Side-chain swaps in a minibinder against an Oscillospiraceae thioesterase domain

The target is a thioesterase domain-containing protein from Oscillospiraceae, possibly a single domain of it.

Target sequence: MTPELKEKLLRYANEKEPFTAHNHIRVCDIDEGSSRLELDLTEQSLNRWGQPHGGVLFTLADDACGLALSGLRQETCVTVSAGIDFLAPAGEARRLIARGRVTRAGRRTCFCQAEITTAQGKLLAVAHSVWAYTGKPLPLGD

The site is a stretch of β-strands that includes V78 to D85, T109, F111, H128 and V130, bordered by a basic loop, G106 to R108.

The starting binder has 64 residues: DDLEIEAVEAFVFYDPETGDPYLVLRVRFDNGDSHYYSFYDAEDLDEFFDLLDDLDFDIFDYLQ

Structure prediction before any mutation:
């Protein structure tokens, strides 16, 4: 991936989706079929037990997968099916890291995986998803 | 008599020991019968989506 395309993708990912900003998600890297995101937990990110809300974890994982697809091919995409497994509590962690990876890619469809860890590498959740490219270009701008 | 596809439902599963994901499509027909198809790679899934298009079933009407 060229540095120019990576910069456009990162700008698009961090500027164009209000839901990403609302959840305090930062897109740190996008490459061909991969992504790395960070989320700083706030009180609004937590469930009643003081742990990351399951919906926040799924949002982070979904973004990681979708942006991995955006890095592979600059087309819009839609989710065919997705699932997440919650493996461990975050404990005292305040920063979460998500890594998205396209595991198989066809002409129209992709299988994707996201792993969510603490900054220390503790695995909190794993998501698996299947996506389809729509054929419409990403609106990256100039 | 020829049956018509009423719905296609998608489920992602994984092997808990290997972590390998796969997609299952449940094709439901208008007579109440269902057939299940498993896909472990994207090329086979692409071909199945092409088959649905040939049958005038627009899978994108059901995707998010």
């Amino acid at each position: 991936m060229t540095p120019e395309l990576k910069e456009k993708l990162l700008r698009y990912a961090n500027e164009k989706e209000p839901f990403t900003a609302h959840n305090h998600i930062r897109v740190c890297d996008i490459d061909e079929g991969s992504s790395r995101l960070e989320l700083d937990l706030t009180e609004q990110s937590l469930n009643r037990w003081g742990q990351p809300h399951g919906g926040v974890l799924f949002t982070l994982a979904d973004d990681a997968c979708g942006l991995a697809l955006s890095g592979l091919r600059q087309e819009t995409c839609v989710t065919v099916s997705a699932g997440i497994d919650f493996l461990a509590p975050a404990g005292e962690a305040r920063r979460l890291i998500a890594r998205g990876r396209v595991t198989r890619a066809g002409r129209r469809t992709c299988f994707c995986q996201a792993e969510i860890t603490t900054a220390q590498g503790k695995l909190l959740a794993v998501a698996h998803s299947v996506w389809a490219y729509t054929g419409k270009p990403l609106p990256l701008g100039d | 008599d020829d049956l018509e596809i009423e719905a296609v439902e998608a489920f992602v599963f994984y092997d808990p020991e290997t972590g390998d994901p796969y997609l299952v499509l449940r094709v439901r027909f208008d007579n109440g019968d269902s057939h299940y198809y498993s896909f472990y790679d994207a090329e086979d899934l692409d071909e199945f989506f092409d088959l649905l298009d040939d049958l005038d079933f627009d899978i994108f009407d059901y995707l998010q």

Its first two strands and two helices meet this surface. All structures and outcomes here are computed predictions, and no binding has been measured. Each round alters the template, meaning the best design so far, and swaps carry forward only when they improve on it.

1. V12S. In the binder's first strand, V12 lies against target S81 and A82, with a backbone hydrogen bond to S81. The swap is predicted to be harmless, and the template stays. Serine keeps that bond, adds another to S81 and touches H128 instead of A82, while binder Y14 gains a hydrogen bond to H128. The polar gains may simply offset lost nonpolar contact.

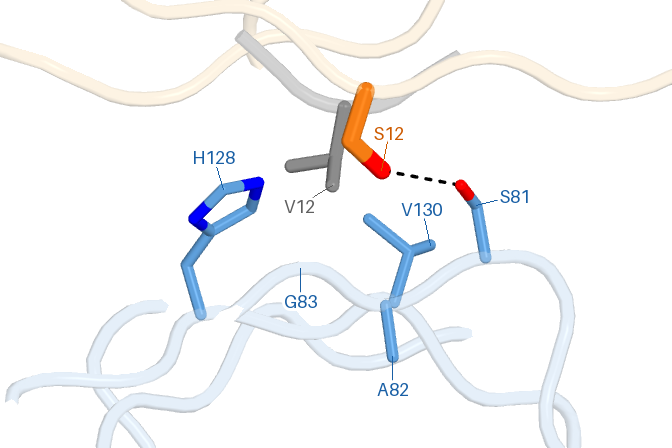
V12S, with the old side chain in gray, the new in orange, and target residues including S81, A82 and H128 in blue. Throughout, dashed lines are the polar contacts of just the one model drawn; the text counts only contacts that most of the models share.

2. V12S+L23V+F49H. Binder V12 contacts target S81 and A82, second-strand L23 covers V80 and V130, and first-helix F49 meets V80, R108 and T109. The combination ranks far worse. The binder can no longer be placed reliably. Since V12S alone is tolerated, the likely cause is poorer hydrophobic contact from the shorter valine, the more polar histidine, or both.

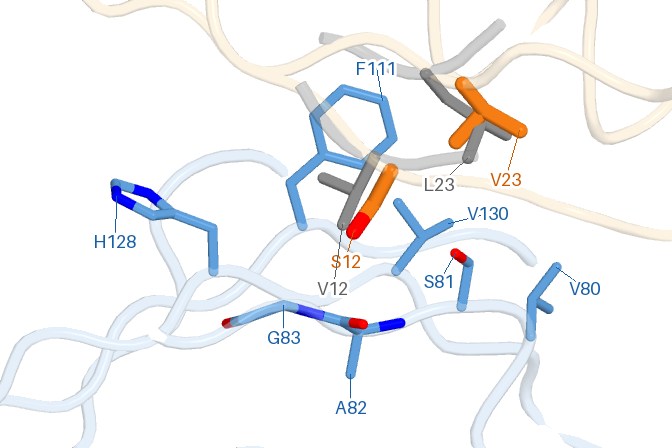
V12S and L23V near target V80, S81, H128 and V130.

3. P21A. P21, in the binder's second strand, rests against target H128. The result is a large predicted gain, and A21 enters the template. Alanine retains the H128 contact and adds a backbone hydrogen bond to target R104. Removing the proline ring frees an amide NH and relaxes the backbone, either of which could allow that bond.

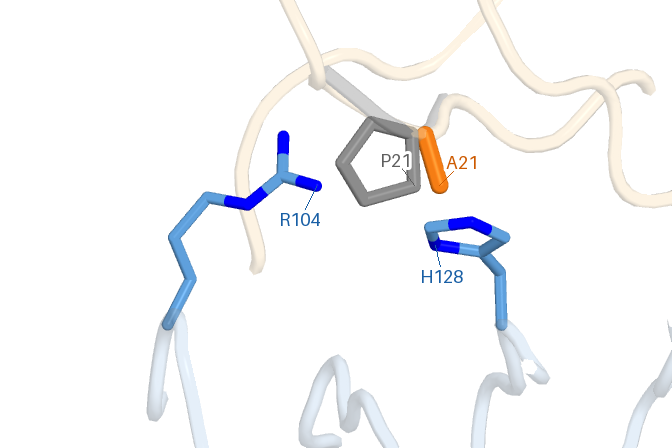
P21A beside target R104 and H128.

4. L45G. The binder's first helix sets L45 against target T109. By the score, the variant is far inferior. Its docking becomes uncertain, plausibly because glycine both removes a hydrophobic side chain and destabilizes the helix.

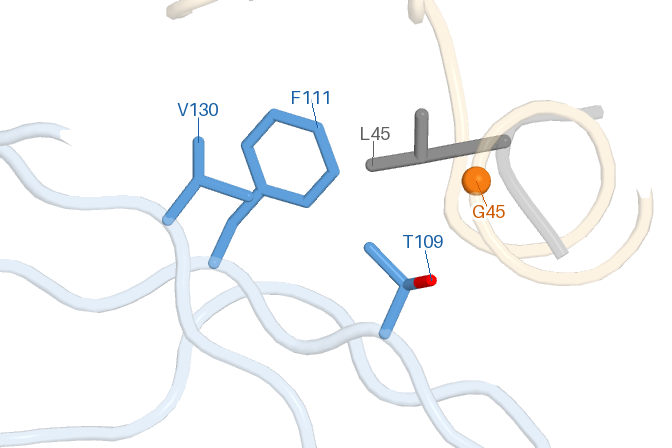
L45G with target T109, F111 and V130.

5. F11W+V12A+L23K. On the binder's strands, F11 grazes target S81, V12 meets S81 and A82, and L23 covers V80 and V130. These swaps are computed to be strongly unfavorable. No dependable binding arrangement emerges. A charged lysine facing the valines is a reasonable suspect, though its effect cannot be separated from the others.

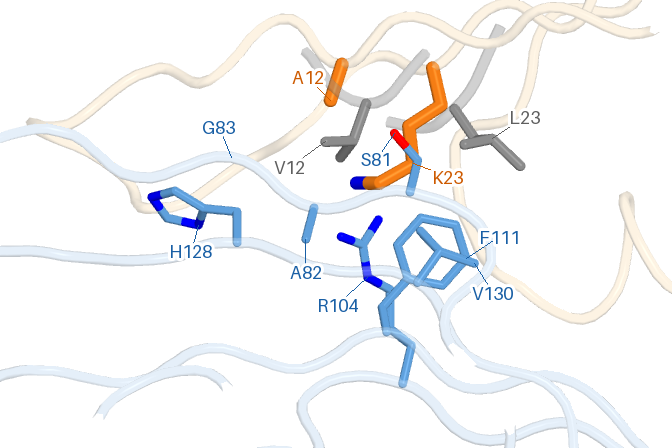
V12A and L23K near target S81, A82 and V130, with the variant overlaid on the earlier pose.

6. A10R+A21M+E43L. Binder A10, in the first strand, touches target V80; A21 bonds to R104 and contacts H128; and first-helix E43 skims A105. A large predicted loss follows. The binder's position is unresolved. Long side chains may not fit where the alanines sit, but no swap is tested alone.

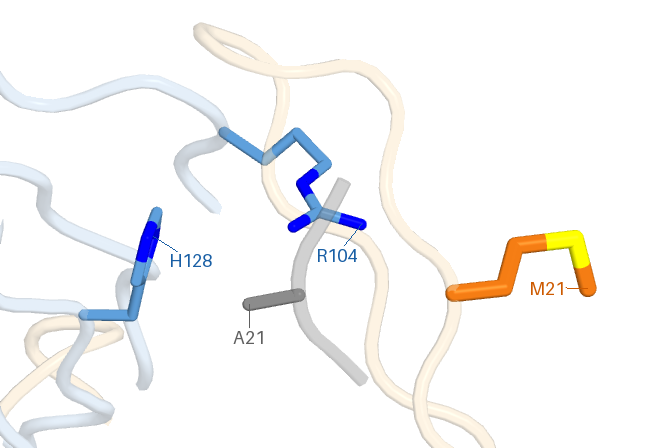
A21M near target R104 and H128, with the variant overlaid on the earlier pose.

7. D20K. D20, in the binder's second strand, has only a glancing contact with target R104. The ranking is essentially unchanged, so the template keeps D20. Lysine is equally peripheral, which may explain why reversing the charge matters so little.

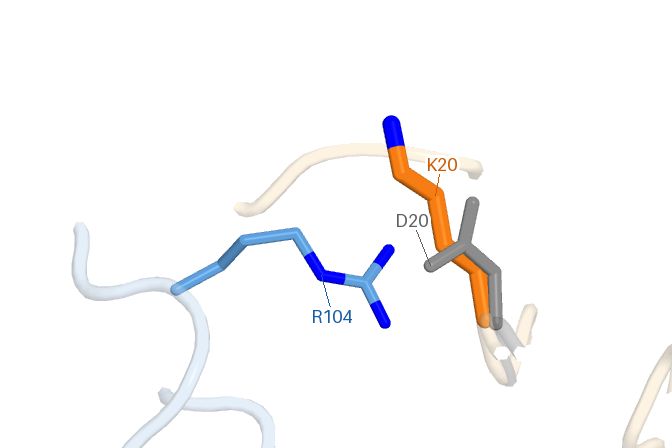
D20K beside target R104.

8. D46I. From the binder's first helix, D46 nestles against the target's basic loop, hydrogen bonding to the backbone of R107, R108 and T109 and to the T109 side chain. The swap is predicted to be very harmful. No well-defined complex remains. Isoleucine's side chain cannot accept hydrogen bonds, so the helix probably loses a polar anchor.

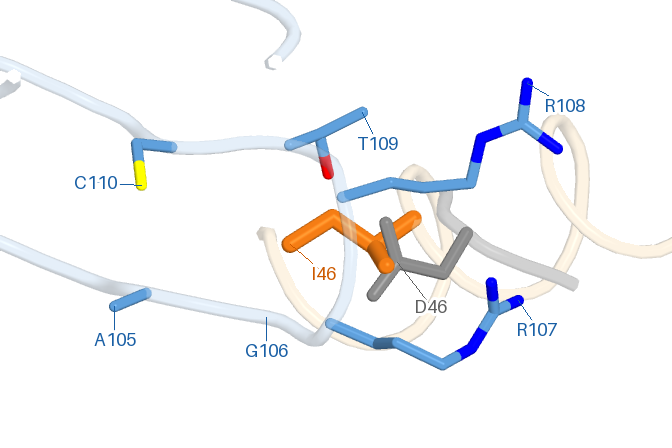
D46I at target G106 through T109, with the variant overlaid on the earlier pose.

9. F60I. In the binder's second helix, F60 leans on target V78 and A132. This variant ranks better and becomes the template. I60 contacts T134 instead, and binder Q64 now lies against V78. The smaller side chain may let the binder's C-terminal end settle more comfortably, though the contacts give no clear explanation.

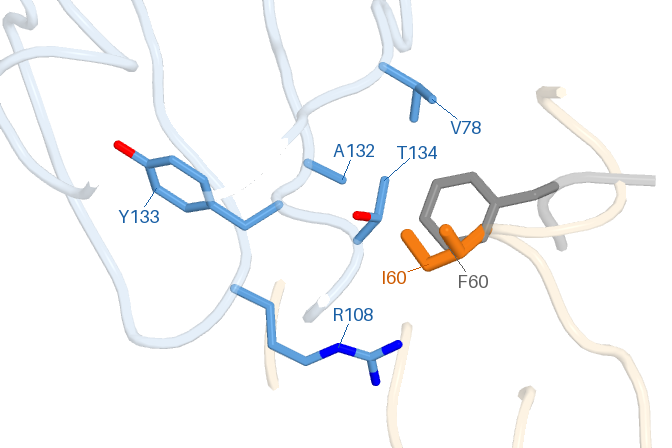
F60I among target V78, A132 and T134.

10. Y14W+D20K+D53E. In the template, first-strand Y14 touches target H128, D20 brushes R104, and first-helix D53 forms a salt bridge with R108. The set is superior by the score, and all three swaps carry forward. W14 spans G83, D85 and H128 and hydrogen bonds to D85, while K20 stays marginal and E53 keeps the salt bridge. The broad indole with its NH donor is a plausible contributor, but its effect is not isolated.

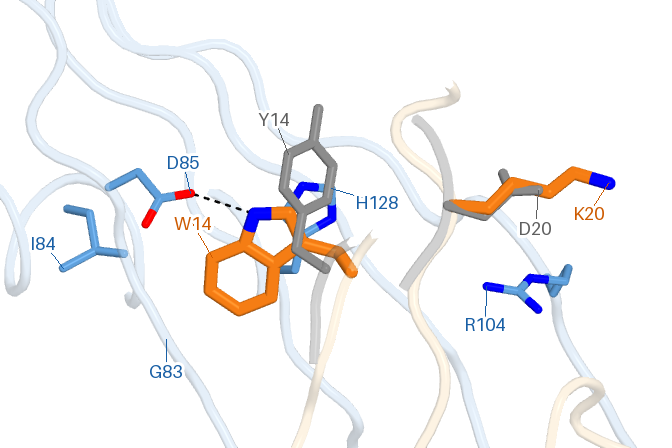
Y14W and D20K with target G83, D85, R104 and H128.

11. A7S. A7, in the binder's first strand, makes no consistent contact with the target. The swap is computed to be neutral and is not kept. Serine also stays off the interface, so its hydroxyl presumably has no target partner.

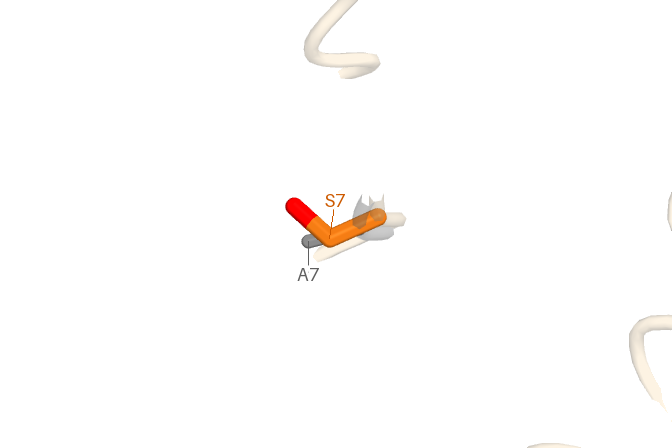
A7S, with no target residue near enough to draw.

12. Y22F. Y22, in the binder's second strand, just reaches target F111. The variant ranks level with the template, which stands. Phenylalanine makes the same faint contact, suggesting that the hydroxyl contributes little.

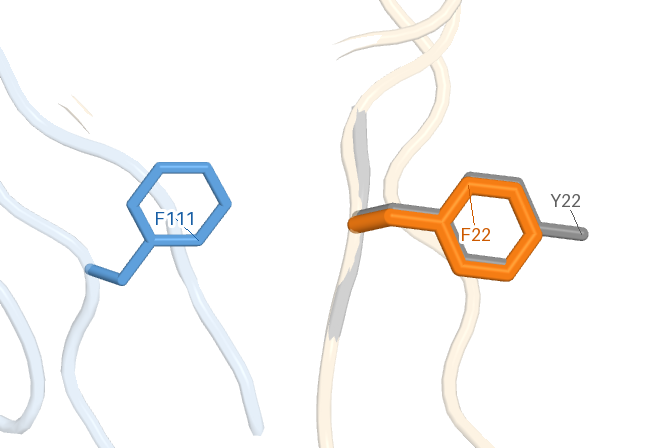
Y22F beside target F111.

13. F11M+G19A+L63G. Binder F11 grazes target S81, second-strand G19 skims Q113 and H128, and second-helix L63 sits on V78 and V80. Together the swaps bring a large predicted loss. M11 still grazes S81, but A19 and G63 have no lasting contact, and binder W14 loses its hold on G83 and D85. New contacts from binder V12, I60 and D46 to target H128, A132 and T109, respectively, do not compensate. Uncovering the valines and disturbing W14 could both contribute.

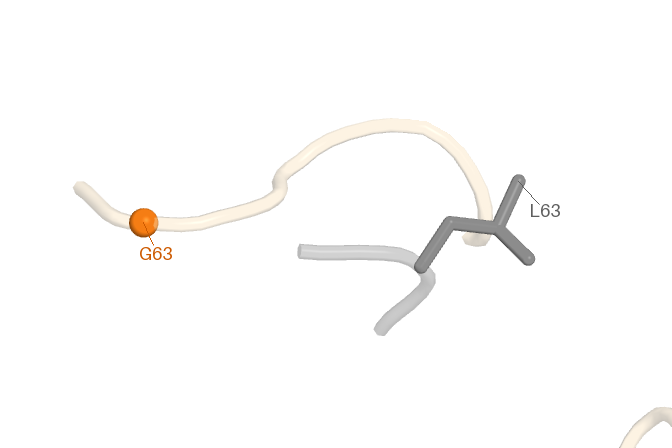
L63G, with the old binder overlaid on the new pose and no target residue near enough to draw.

14. Y22N. Binder Y22 again starts at the fringe of target F111. The change is predicted to be harmless but is not adopted. Asparagine keeps the slight contact, so even the aromatic ring appears dispensable.

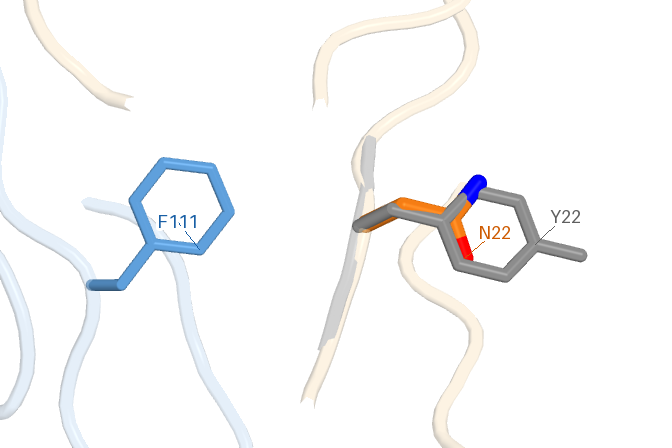
Y22N beside target F111.

15. D41W. D41, in the loop before the binder's first helix, lightly contacts target R104 and F111. The variant ranks far worse. It has no trustworthy placement, which such slight contacts do not explain. Tryptophan may crowd the interface, or aspartate may be needed to cap the start of the helix.

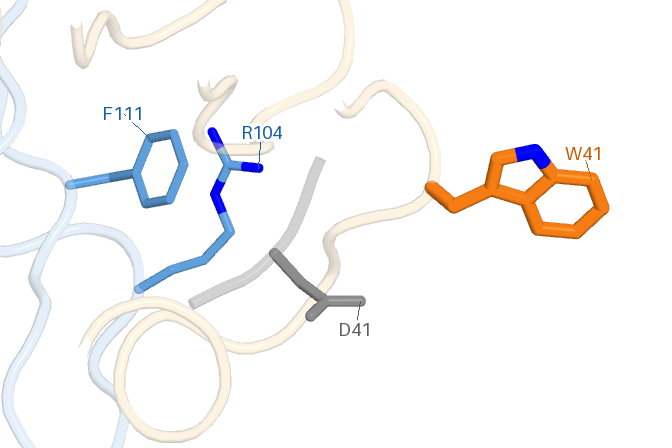
D41W near target R104 and F111, with the variant overlaid on the earlier pose.

16. D50N. On the binder's first helix, D50 forms salt bridges with target R107 and R108. The swap is computed to be unfavorable. Asparagine offers only a hydrogen bond to R108. Because the side chains are similar in size, the missing negative charge is the likely cause.

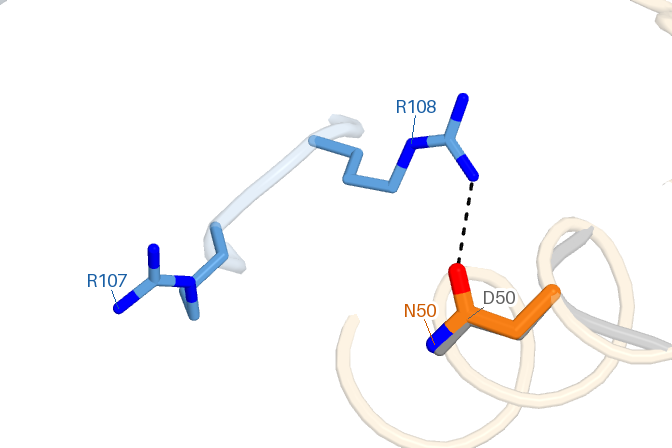
D50N facing target R107 and R108.

17. F49Y. Binder F49 now lies against target R108 and T109. Tyrosine is far inferior by the score. It keeps the T109 contact but loses R108. The added hydroxyl may be hard to accommodate in a snug space, displacing the ring.

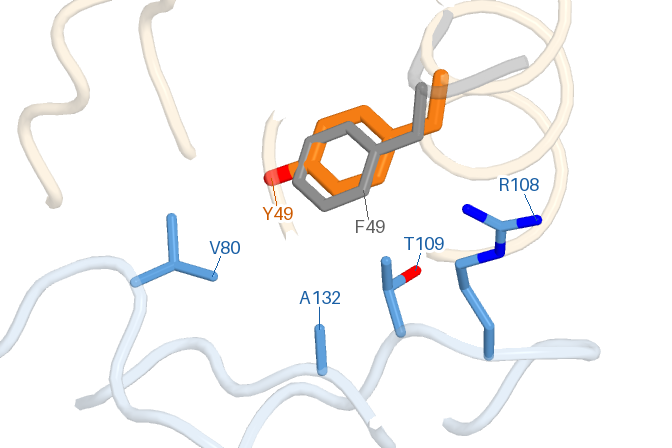
F49Y among target V80, R108, T109 and A132.

18. D46E. Binder D46 touches target G106 and R107 and hydrogen bonds to the R107 to T109 backbone and the T109 side chain. The outcome is a predicted loss. Glutamate gains salt bridges to R107 and R108 but gives up the bonds to the R107 backbone and the T109 side chain. Taken with D46I, this suggests that a carboxylate helps and that aspartate's shorter reach positions it better.

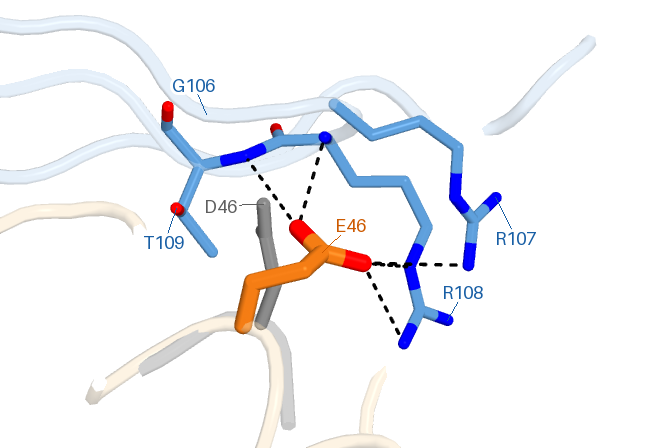
D46E at target G106, R107, R108 and T109.

The best design is the template from round 10, carrying Y14W+D20K+P21A+D53E+F60I. It ranks far better than the start, and its interface is predicted with confidence.

Final sequence: DDLEIEAVEAFVFWDPETGKAYLVLRVRFDNGDSHYYSFYDAEDLDEFFDLLEDLDFDIIDYLQ

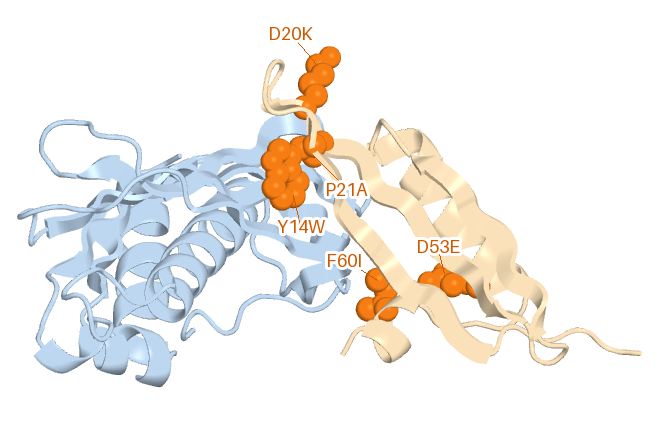
The final complex, with the target in pale blue, the binder in pale orange, and side chains that differ from the start as orange spheres.

At the target's basic loop, the predictions favor an acidic binder helix: aspartate at 46 to fit the backbone, a negative charge at 50, and an acid at 53 paired with target R108. Beside these, they favor nonpolar binder residues L45 and F49 against target T109.

Along the target's strands, the favored binder makes backbone hydrogen bonds from A10 and V12 to S81, and from A21 and Y40 to R104. Alanine is much preferred to proline at binder position 21, and isoleucine is preferred to phenylalanine at 60. The best design also places W14 by target D85 and H128, and L23 and L63 over the target's valines, though these positions are varied only in combinations. Binder positions 7, 12, 20 and 22 tolerate the single swaps tried.

The predictions argue against glycine at binder position 45, a longer or nonpolar side chain at 46, tyrosine at 49, a neutral amide at 50 and tryptophan at 41. Less certainly, they discourage shrinking or charging L23, removing the L63 side chain, and adding bulk at A10 or A21.